# A nanobody against a Bacteroides G domain-containing protein

An isoleucine on a surface strand stands out at this site on a G domain-containing protein from Bacteroides: four side chains of the starting nanobody gather on it.

Target sequence: MKQTRIICLKGRHNCGKTTTLNYLIDLLEVRINGGTMPTPHKGDRRKVFIYKGLIIGISTYGDTENILTQNCKFFEDNACDIAFSACLTRGKTCAVLDHFAANNPGSTVTSVKKIIETNANMRSQKNLNQATDLLNMI

Starting nanobody: DVQLVESGGGVVQPGGSLRLSCVASGYTSSIVVYGWYRQAPGKEREKVAHIKSDGRTYYADSAKGRFTISRDESKNTVYLQMNSLRPEDTAAYYCRALSERDQEWYWGQGTLVTVSS

Here is the predicted structure of the unmutated complex.
């Protein structure tokens, strides 16, 4: 049995990772509780959902090793089956997730590159589209 | 809502054993995981073990090989069998459950375990 399936949204600072993962949170909220998509959330947050019997953790934070250590503690504390995290393309933030998976036999890490949209008028739609792709990985 | 009531704590000598029980009541059919946590005086609460509804288990390093989590579905009860107890296992032990319907964790009131000679 796998312990935790970790999906890391990987990209540079300020490339839309937080926005995309906030859309994922909102999509899950709507799928679970109904209603319509809310106004886009500003800032970073962590959320857990139970969806189709699976425990799904999402953290939009991803900028430092310490923050990634906190993400891993959050996922472990909530017994997540699937964990979505952000991390940076450079530095050691992704290595924190790899270390967490190594210490939890049966866990995996899959990296997904953040899709970058430079046209501001299209950026929101592209981020929502990628969040939908992440949702479909559940 | 879910209510969790722990029992089975007490005083035991090093090397001894205790079995903790956690009885769940209320809307229990959508619980996806039960867990045991502990908090020693002056320390942060830490996970000890969990058991998922599909039977998968997890143990913290401090518990591996000594503690066993198990579940009796017919009694809505989760157990923590604690063997080879050490003074550093002294803590309040808490049961925790995650409900899919409620999208919420529930906590028990705790049961005290003291390991001393």
């Amino acid at each position: 049995m796998k312990q935790t399936r970790i999906i890391c949204l990987k990209g540079r600072h300020n490339c839309g990772k937080t926005t995309t993962l906030n859309y994922l949170i909102d999509l899950l909220e709507v799928r679970i509780n109904g209603g319509t998509m809310p106004t886009p959330h500003k800032g970073d947050r962590r959320k857990v959902f139970i969806y189709k019997g699976l425990i799904i953790g999402i953290s939009t934070y991803g900028d430092t090793e310490n923050i990634l250590t906190q993400n891993c503690k959050f996922f472990e504390d909530n017994a997540c089956d699937i964990a979505f995290s952000a991390c940076l393309t450079r530095g050691k933030t992704c290595a924190v997730l790899d270390h967490f998976a190594a210490n939890n036999p049966g866990s995996t890490v899959t990296s997904v590159k953040k899709i970058i949209e430079t046209n501001a008028n299209m950026r929101s739609q592209k981020n929502l589209n990628q969040a939908t792709d992440l949702l479909n990985m559940i | 809502d879910v209510q969790l009531v722990e029992s089975g704590g007490g005083v035991v000598q090093p090397g001894g054993s205790l079995r903790l029980s956690c009885v769940a009541s209320g809307y229990t059919s959508s619980i996806v995981v039960y867990g045991w946590y502990r908090q020693a005086p002056g320390k942060e609460r830490e996970k000890v073990a969990h058991i998922k509804s599909d039977g998968r288990t997890y143990y913290a390093d401090s518990a591996k090989g000594r503690f066993t989590i198990s579940r009796d579905e017919s009694k809505n009860t989760v157990y923590l069998q604690m063997n080879s107890l050490r003074p550093e296992d002294t803590a309040a032990y808490y049961c925790r459950a995650l409900s899919e319907r409620d999208q919420e964790w529930y906590w028990g009131q705790g049961t005290l375990v003291t390991v001393s000679s």

All structures and binding effects here come from modelling, and experiments might show something different. Residues are numbered sequentially along each chain, without an antibody numbering scheme.

That isoleucine is target Ile50, which forms a hydrophobic patch with Ile55, covered by the binder's CDR1 and CDR3 loops. Nearby, target Glu76, Asp77 and Asp81 make an acidic stretch facing CDR2, the framework and the base of CDR3. Each variant carries swaps in the binder and is compared with the working design, the best so far.

## CDR1 and the CDR2 loop

Val32Glu with Asp54Pro gives a much poorer predicted binder. Val32 rests on target Ile50 and Ile55, while Asp54 has no steady contact. The variant cannot be placed reliably on the target. A charge against two isoleucines is plausibly costly, but proline could also distort CDR2.

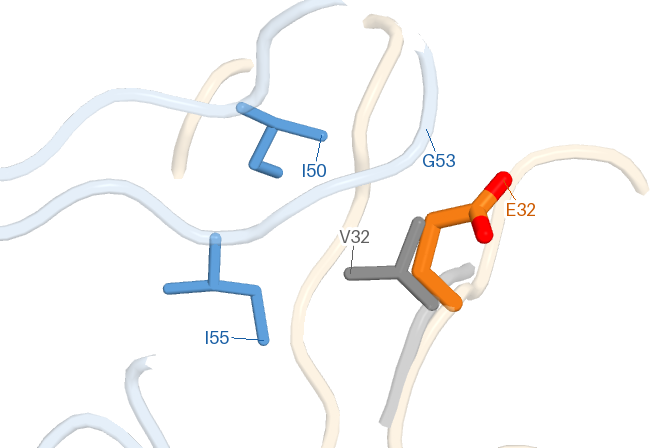
Val32Glu near target Ile50, Gly53 and Ile55, with the old side chain gray, the new one orange and target residues blue. Here and below, any dashes link polar atoms that lie close in one sampled model; the text follows the consensus of the predictions, so the two can differ.

Gly55Asp leaves predicted binding about the same. Neither residue holds a contact with the target, and the working design keeps its glycine.

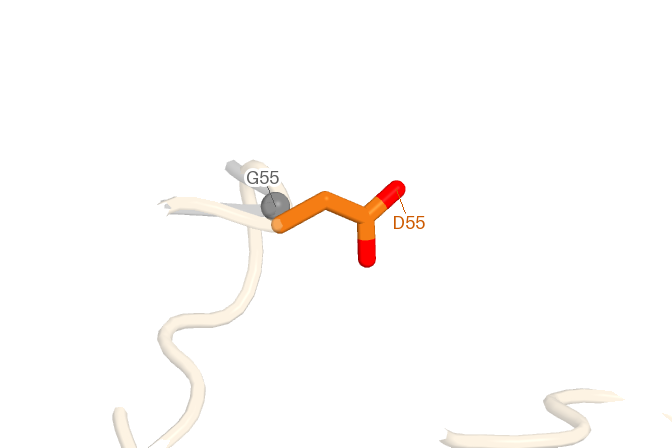
Gly55Asp, with no target residue close enough to draw.

Together, Arg56Ile, Tyr58Arg and Gln103Tyr make a far poorer predicted binder, with no dependable pose. Arg56 lies against target Met1, hydrogen-bonds to the Lys2 backbone and forms a salt bridge with Asp81. Tyr58 bonds to target Glu76, and Gln103 touches target Ile32 and Ile50 while bonding to the latter's backbone. Any of these disturbances could matter.

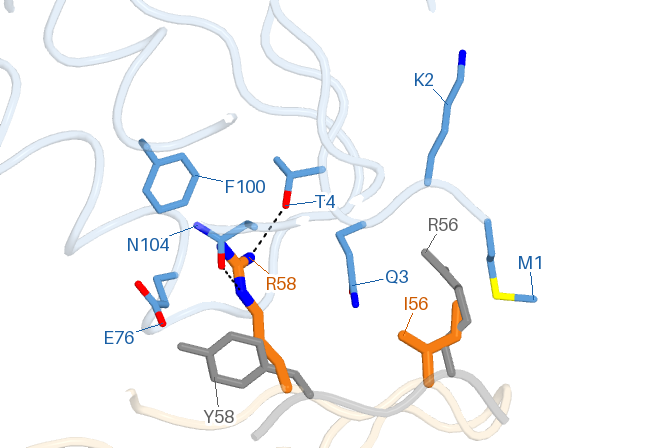
Tyr58Arg and Arg56Ile near target Met1, Lys2, Glu76 and Asn104.

With Asp54Glu, predicted binding is essentially unchanged. The longer acid finds no lasting partner either, and Asp54 stays.

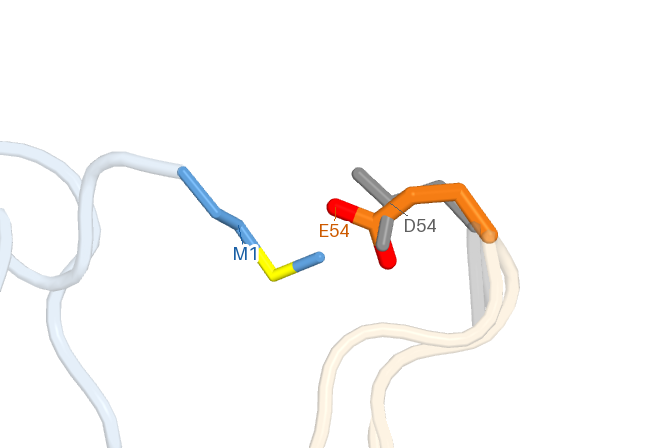
Asp54Glu beside target Met1.

## The isoleucine patch and Asp81

The pair Leu98Phe and Ser99Arg yields a much poorer predicted binder. In CDR3, Leu98 sits on target Ile50 and Ile55, and Ser99 only grazes Ile50. The model finds no convincing complex. A long, charged arginine may suit this greasy surface badly, though it is not tested alone.

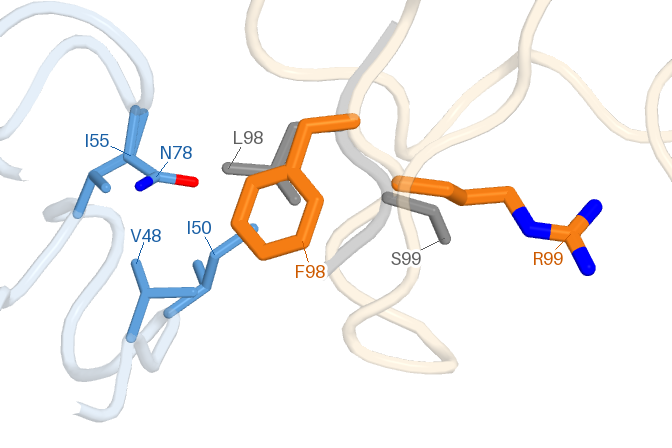
Leu98Phe and Ser99Arg near target Val48, Ile50, Ile55 and Asn78.

A variant carrying Lys52Glu and Leu98Val is also a far poorer predicted binder, and its placement is uncertain. Binder Lys52 leans on target Ala79, bonds to its backbone and pairs with Asp81. Glutamate would put like charges together, a likely problem, although the smaller side chain at 98 could contribute.

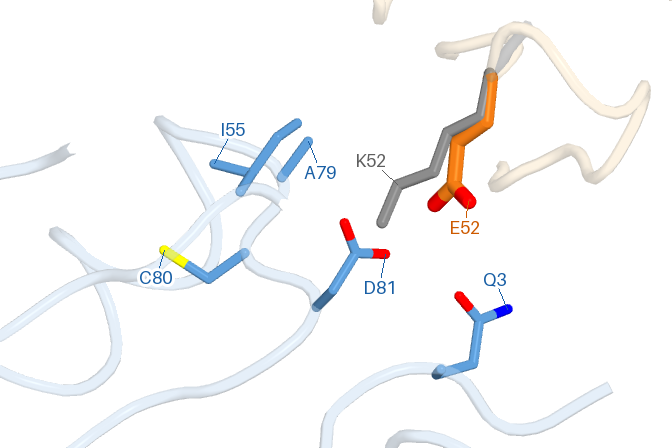
Lys52Glu, laid onto the earlier design's pose, near target Ala79, Cys80 and Asp81.

Arg56Ile, Thr57His and Leu98Tyr produce a much poorer predicted binder that settles into no clear pose. Isoleucine cannot reproduce Arg56's salt bridge to target Asp81. However, Thr57, which brushes target Gln3, and Leu98 on the patch change too, so the cause stays open.

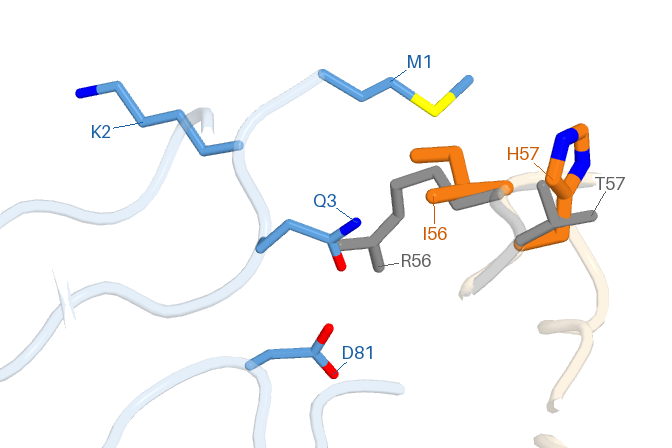
Arg56Ile and Thr57His, laid onto the earlier design's pose, near target Met1, Lys2, Gln3 and Asp81.

## Along the acidic stretch

Thr57Ile, Tyr58Lys and Trp105Tyr give a better predicted binder. Where Tyr58 offered target Glu76 a hydrogen bond, Lys58 makes a salt bridge and also bonds to target Asn104. Tyr105 keeps tryptophan's hydrogen bond to target Asn78 but not its packing. Ile57 has no steady contact, and framework Lys47 stops resting on target Asp77. The new charge pair is an appealing explanation, though not an isolated one. All three swaps enter the working design.

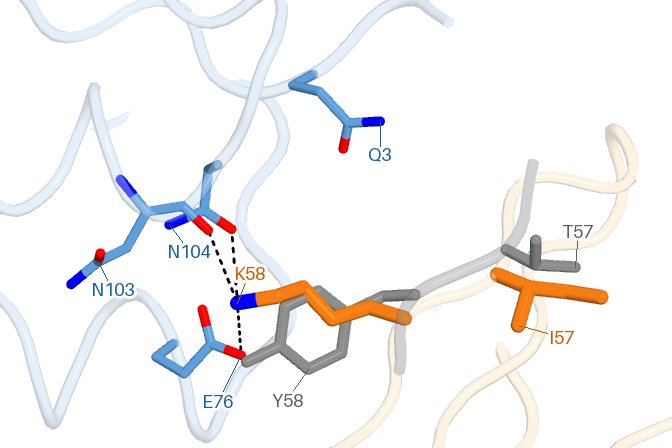
Tyr58Lys and Thr57Ile near target Gln3, Glu76, Asn103 and Asn104.

Lys52Asn plus Tyr105Gln is a far poorer predicted binder, lacking a trustworthy pose. Asparagine is short and neutral, so it cannot form lysine's salt bridge with target Asp81. Glutamine meanwhile replaces the ring that bonds to target Asn78. Either loss may be responsible.

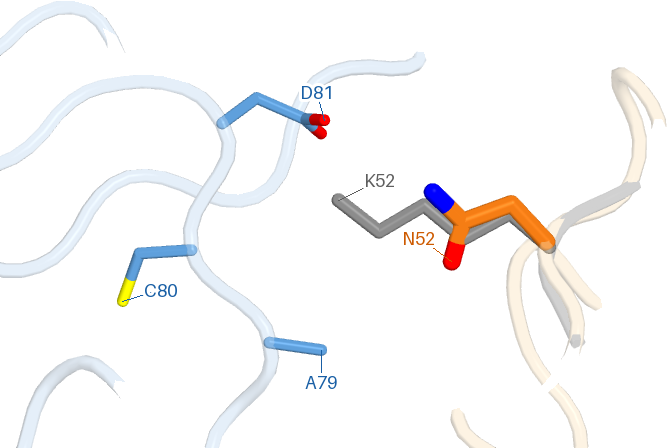
Lys52Asn, laid onto the earlier design's pose, near target Ala79, Cys80 and Asp81.

Combining Lys58Arg, Glu100Ile and Tyr105Gln makes a much poorer predicted binder, again without a reliable placement. Arginine keeps the charge facing target Glu76 but changes its shape, and Tyr105's ring is gone. Isoleucine also lacks the carboxylate with which Glu100 bonds to the backbone of target Lys52 and Gly53.

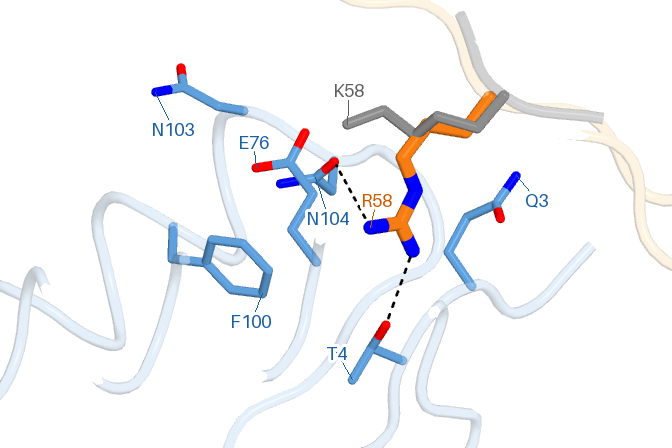
Lys58Arg near target Gln3, Glu76, Asn103 and Asn104.

## Over Ile50 and Ile55

The variant with Val33Leu and Asp102Thr is a better predicted binder, and both swaps are kept. Val33 touches target Ile55, and the longer leucine reaches Ala79 as well, although framework Tyr37 loses its bond to the target Asp77 backbone. Position 102 has no steady contact before or after. The extra packing may help, or so may shedding a negative charge when facing an acidic site.

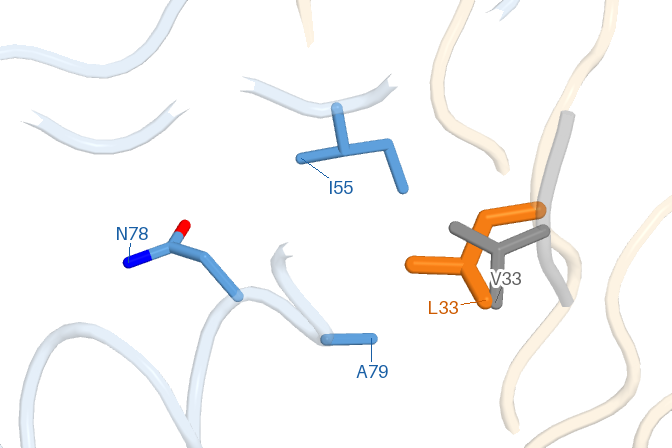
Val33Leu near target Ile55, Asn78 and Ala79.

Leu98Phe alone gives a better predicted binder and joins the working design. The ring retains leucine's contacts with target Ile50 and Ile55 and adds Val48, while Arg56 loses a bond to the target Gln3 backbone. Phenylalanine evidently can fit here, which points to Ser99Arg, or the combination, in the earlier pair.

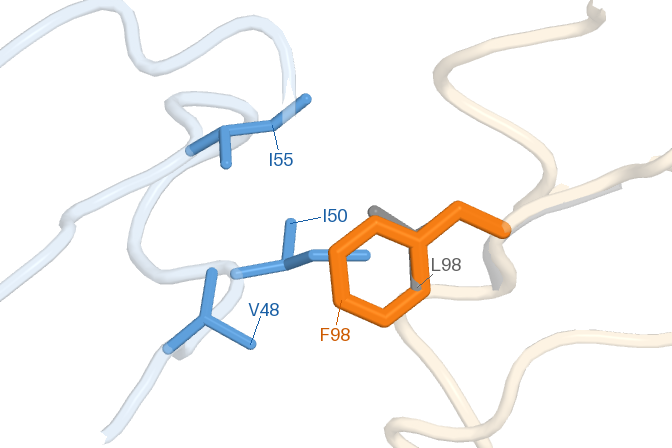
Leu98Phe near target Val48, Ile50 and Ile55.

Phe98Ala is a better predicted binder still, and is carried forward. Alanine only skims target Ile50 and Ile55, but other contacts shift. Lys47 gains a salt bridge with target Glu76, Glu100 meets target Tyr51, and Tyr105 rests on target Val48. Binder Lys52 loses its packing on target Ala79, and Tyr105 its bond to Asn78. A small residue may let the neighbors settle differently, so contact area at 98 is a poor guide by itself.

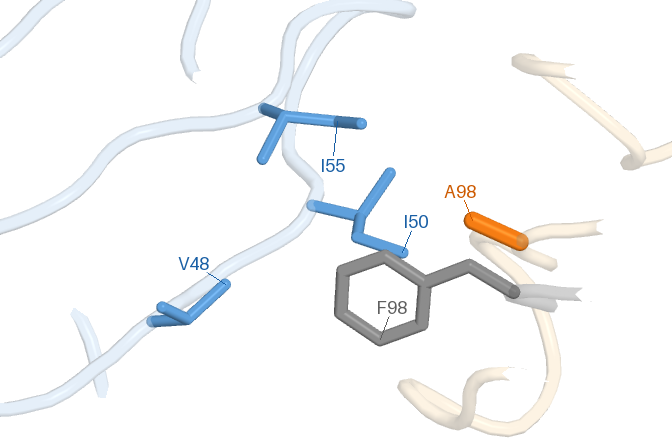
Phe98Ala near target Val48, Ile50 and Ile55.

## Near the target's N-terminus

Gly55Asn, Arg56Ser and Ser99Lys result in a far poorer predicted binder, with no credible pose. Gly55 and Ser99 make only glancing contacts, but Arg56 lies on target Met1 and pairs with Asp81, which serine cannot match. Lysine at 99 also brings charge toward target Ile50, so there are two likely suspects.

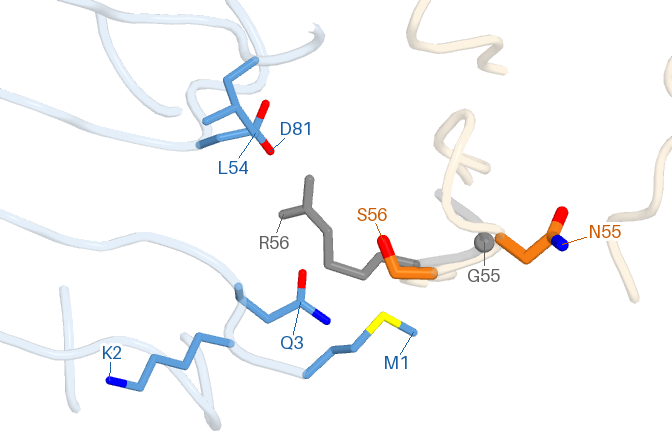
Arg56Ser and Gly55Asn, laid onto the earlier design's pose, near target Met1, Lys2 and Asp81.

Gly55Lys is neither a better nor a poorer predicted binder to any real degree, and is not kept. Glycine brushes target Met1, whereas lysine has no steady contact. Both charges are tolerated here, suggesting that a side chain at 55 faces solvent.

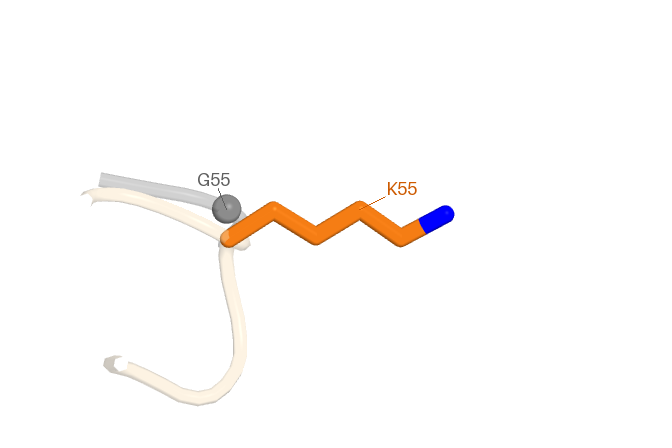
Gly55Lys, with no target residue close enough to draw.

## The rim of the isoleucine patch

Asp54Gly with Glu100Phe gives a much poorer predicted binder. Phe100 still touches target Ile50 but loses glutamate's contact with Tyr51 and its backbone bonds to target Lys52 and Gly53. Val32 also leaves target Gly53. New contacts from Tyr37 to target Asp77 and from Lys47 to target Glu76 do not compensate. Since Asp54 merely grazes target Met1, the lost hydrogen bonds are the likelier cause, though glycine could loosen CDR2.

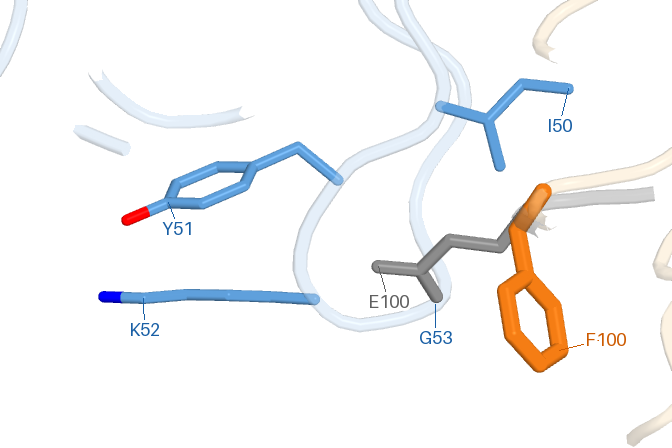
Glu100Phe near target Ile50, Tyr51, Lys52 and Gly53.

Predicted binding hardly moves with Leu33Ser. Serine gives up most of leucine's packing on target Ile55 and Ala79. In possible compensation, Tyr37 bonds to the target Asp77 backbone, and Lys47 adds packing and a backbone bond at target Glu76. The working design keeps Leu33.

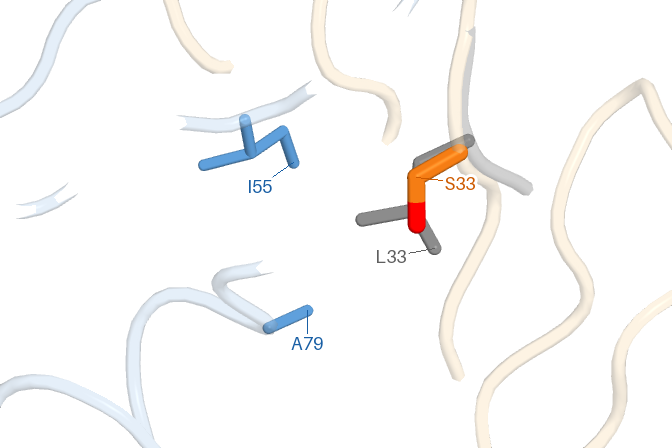
Leu33Ser near target Ile55 and Ala79.

## The whole interface

The best design overall carries Val33Leu, Thr57Ile, Tyr58Lys, Leu98Ala, Asp102Thr and Trp105Tyr. It is a far better predicted binder than the start, and its interface is modelled with confidence.

Final nanobody: DVQLVESGGGVVQPGGSLRLSCVASGYTSSIVLYGWYRQAPGKEREKVAHIKSDGRIKYADSAKGRFTISRDESKNTVYLQMNSLRPEDTAAYYCRAASERTQEYYWGQGTLVTVSS

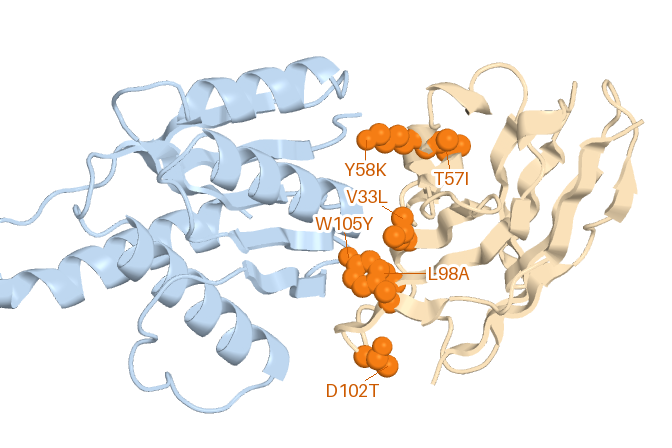
The final complex, with the target pale blue, the binder pale orange and side chains that differ from the start as orange spheres.

The predictions favor positive side chains along the target's acidic stretch: binder Lys52 and Arg56 at Asp81, Lys47 and Lys58 at Glu76, and Arg96 at the Asp77 backbone. Every variant replacing binder Lys52 or Arg56 fares much worse, though always with other swaps present.

Around target Ile50 and Ile55, they favor modest nonpolar residues, Val32 and Ala98, with either leucine or serine acceptable at 33. The rim suits side chains that hydrogen-bond to the target's backbone: Glu100 to Lys52 and Gly53, Gln103 to Ile50, and, in the final model, Tyr105 to Asn78, with its ring on Val48.

The swaps to avoid, on the evidence of combined variants, are charges at binder positions 32 and 99, hydrophobic replacements for Glu100, arginine at 58 and glutamine at 105. Single swaps at 54 and 55 make little predicted difference.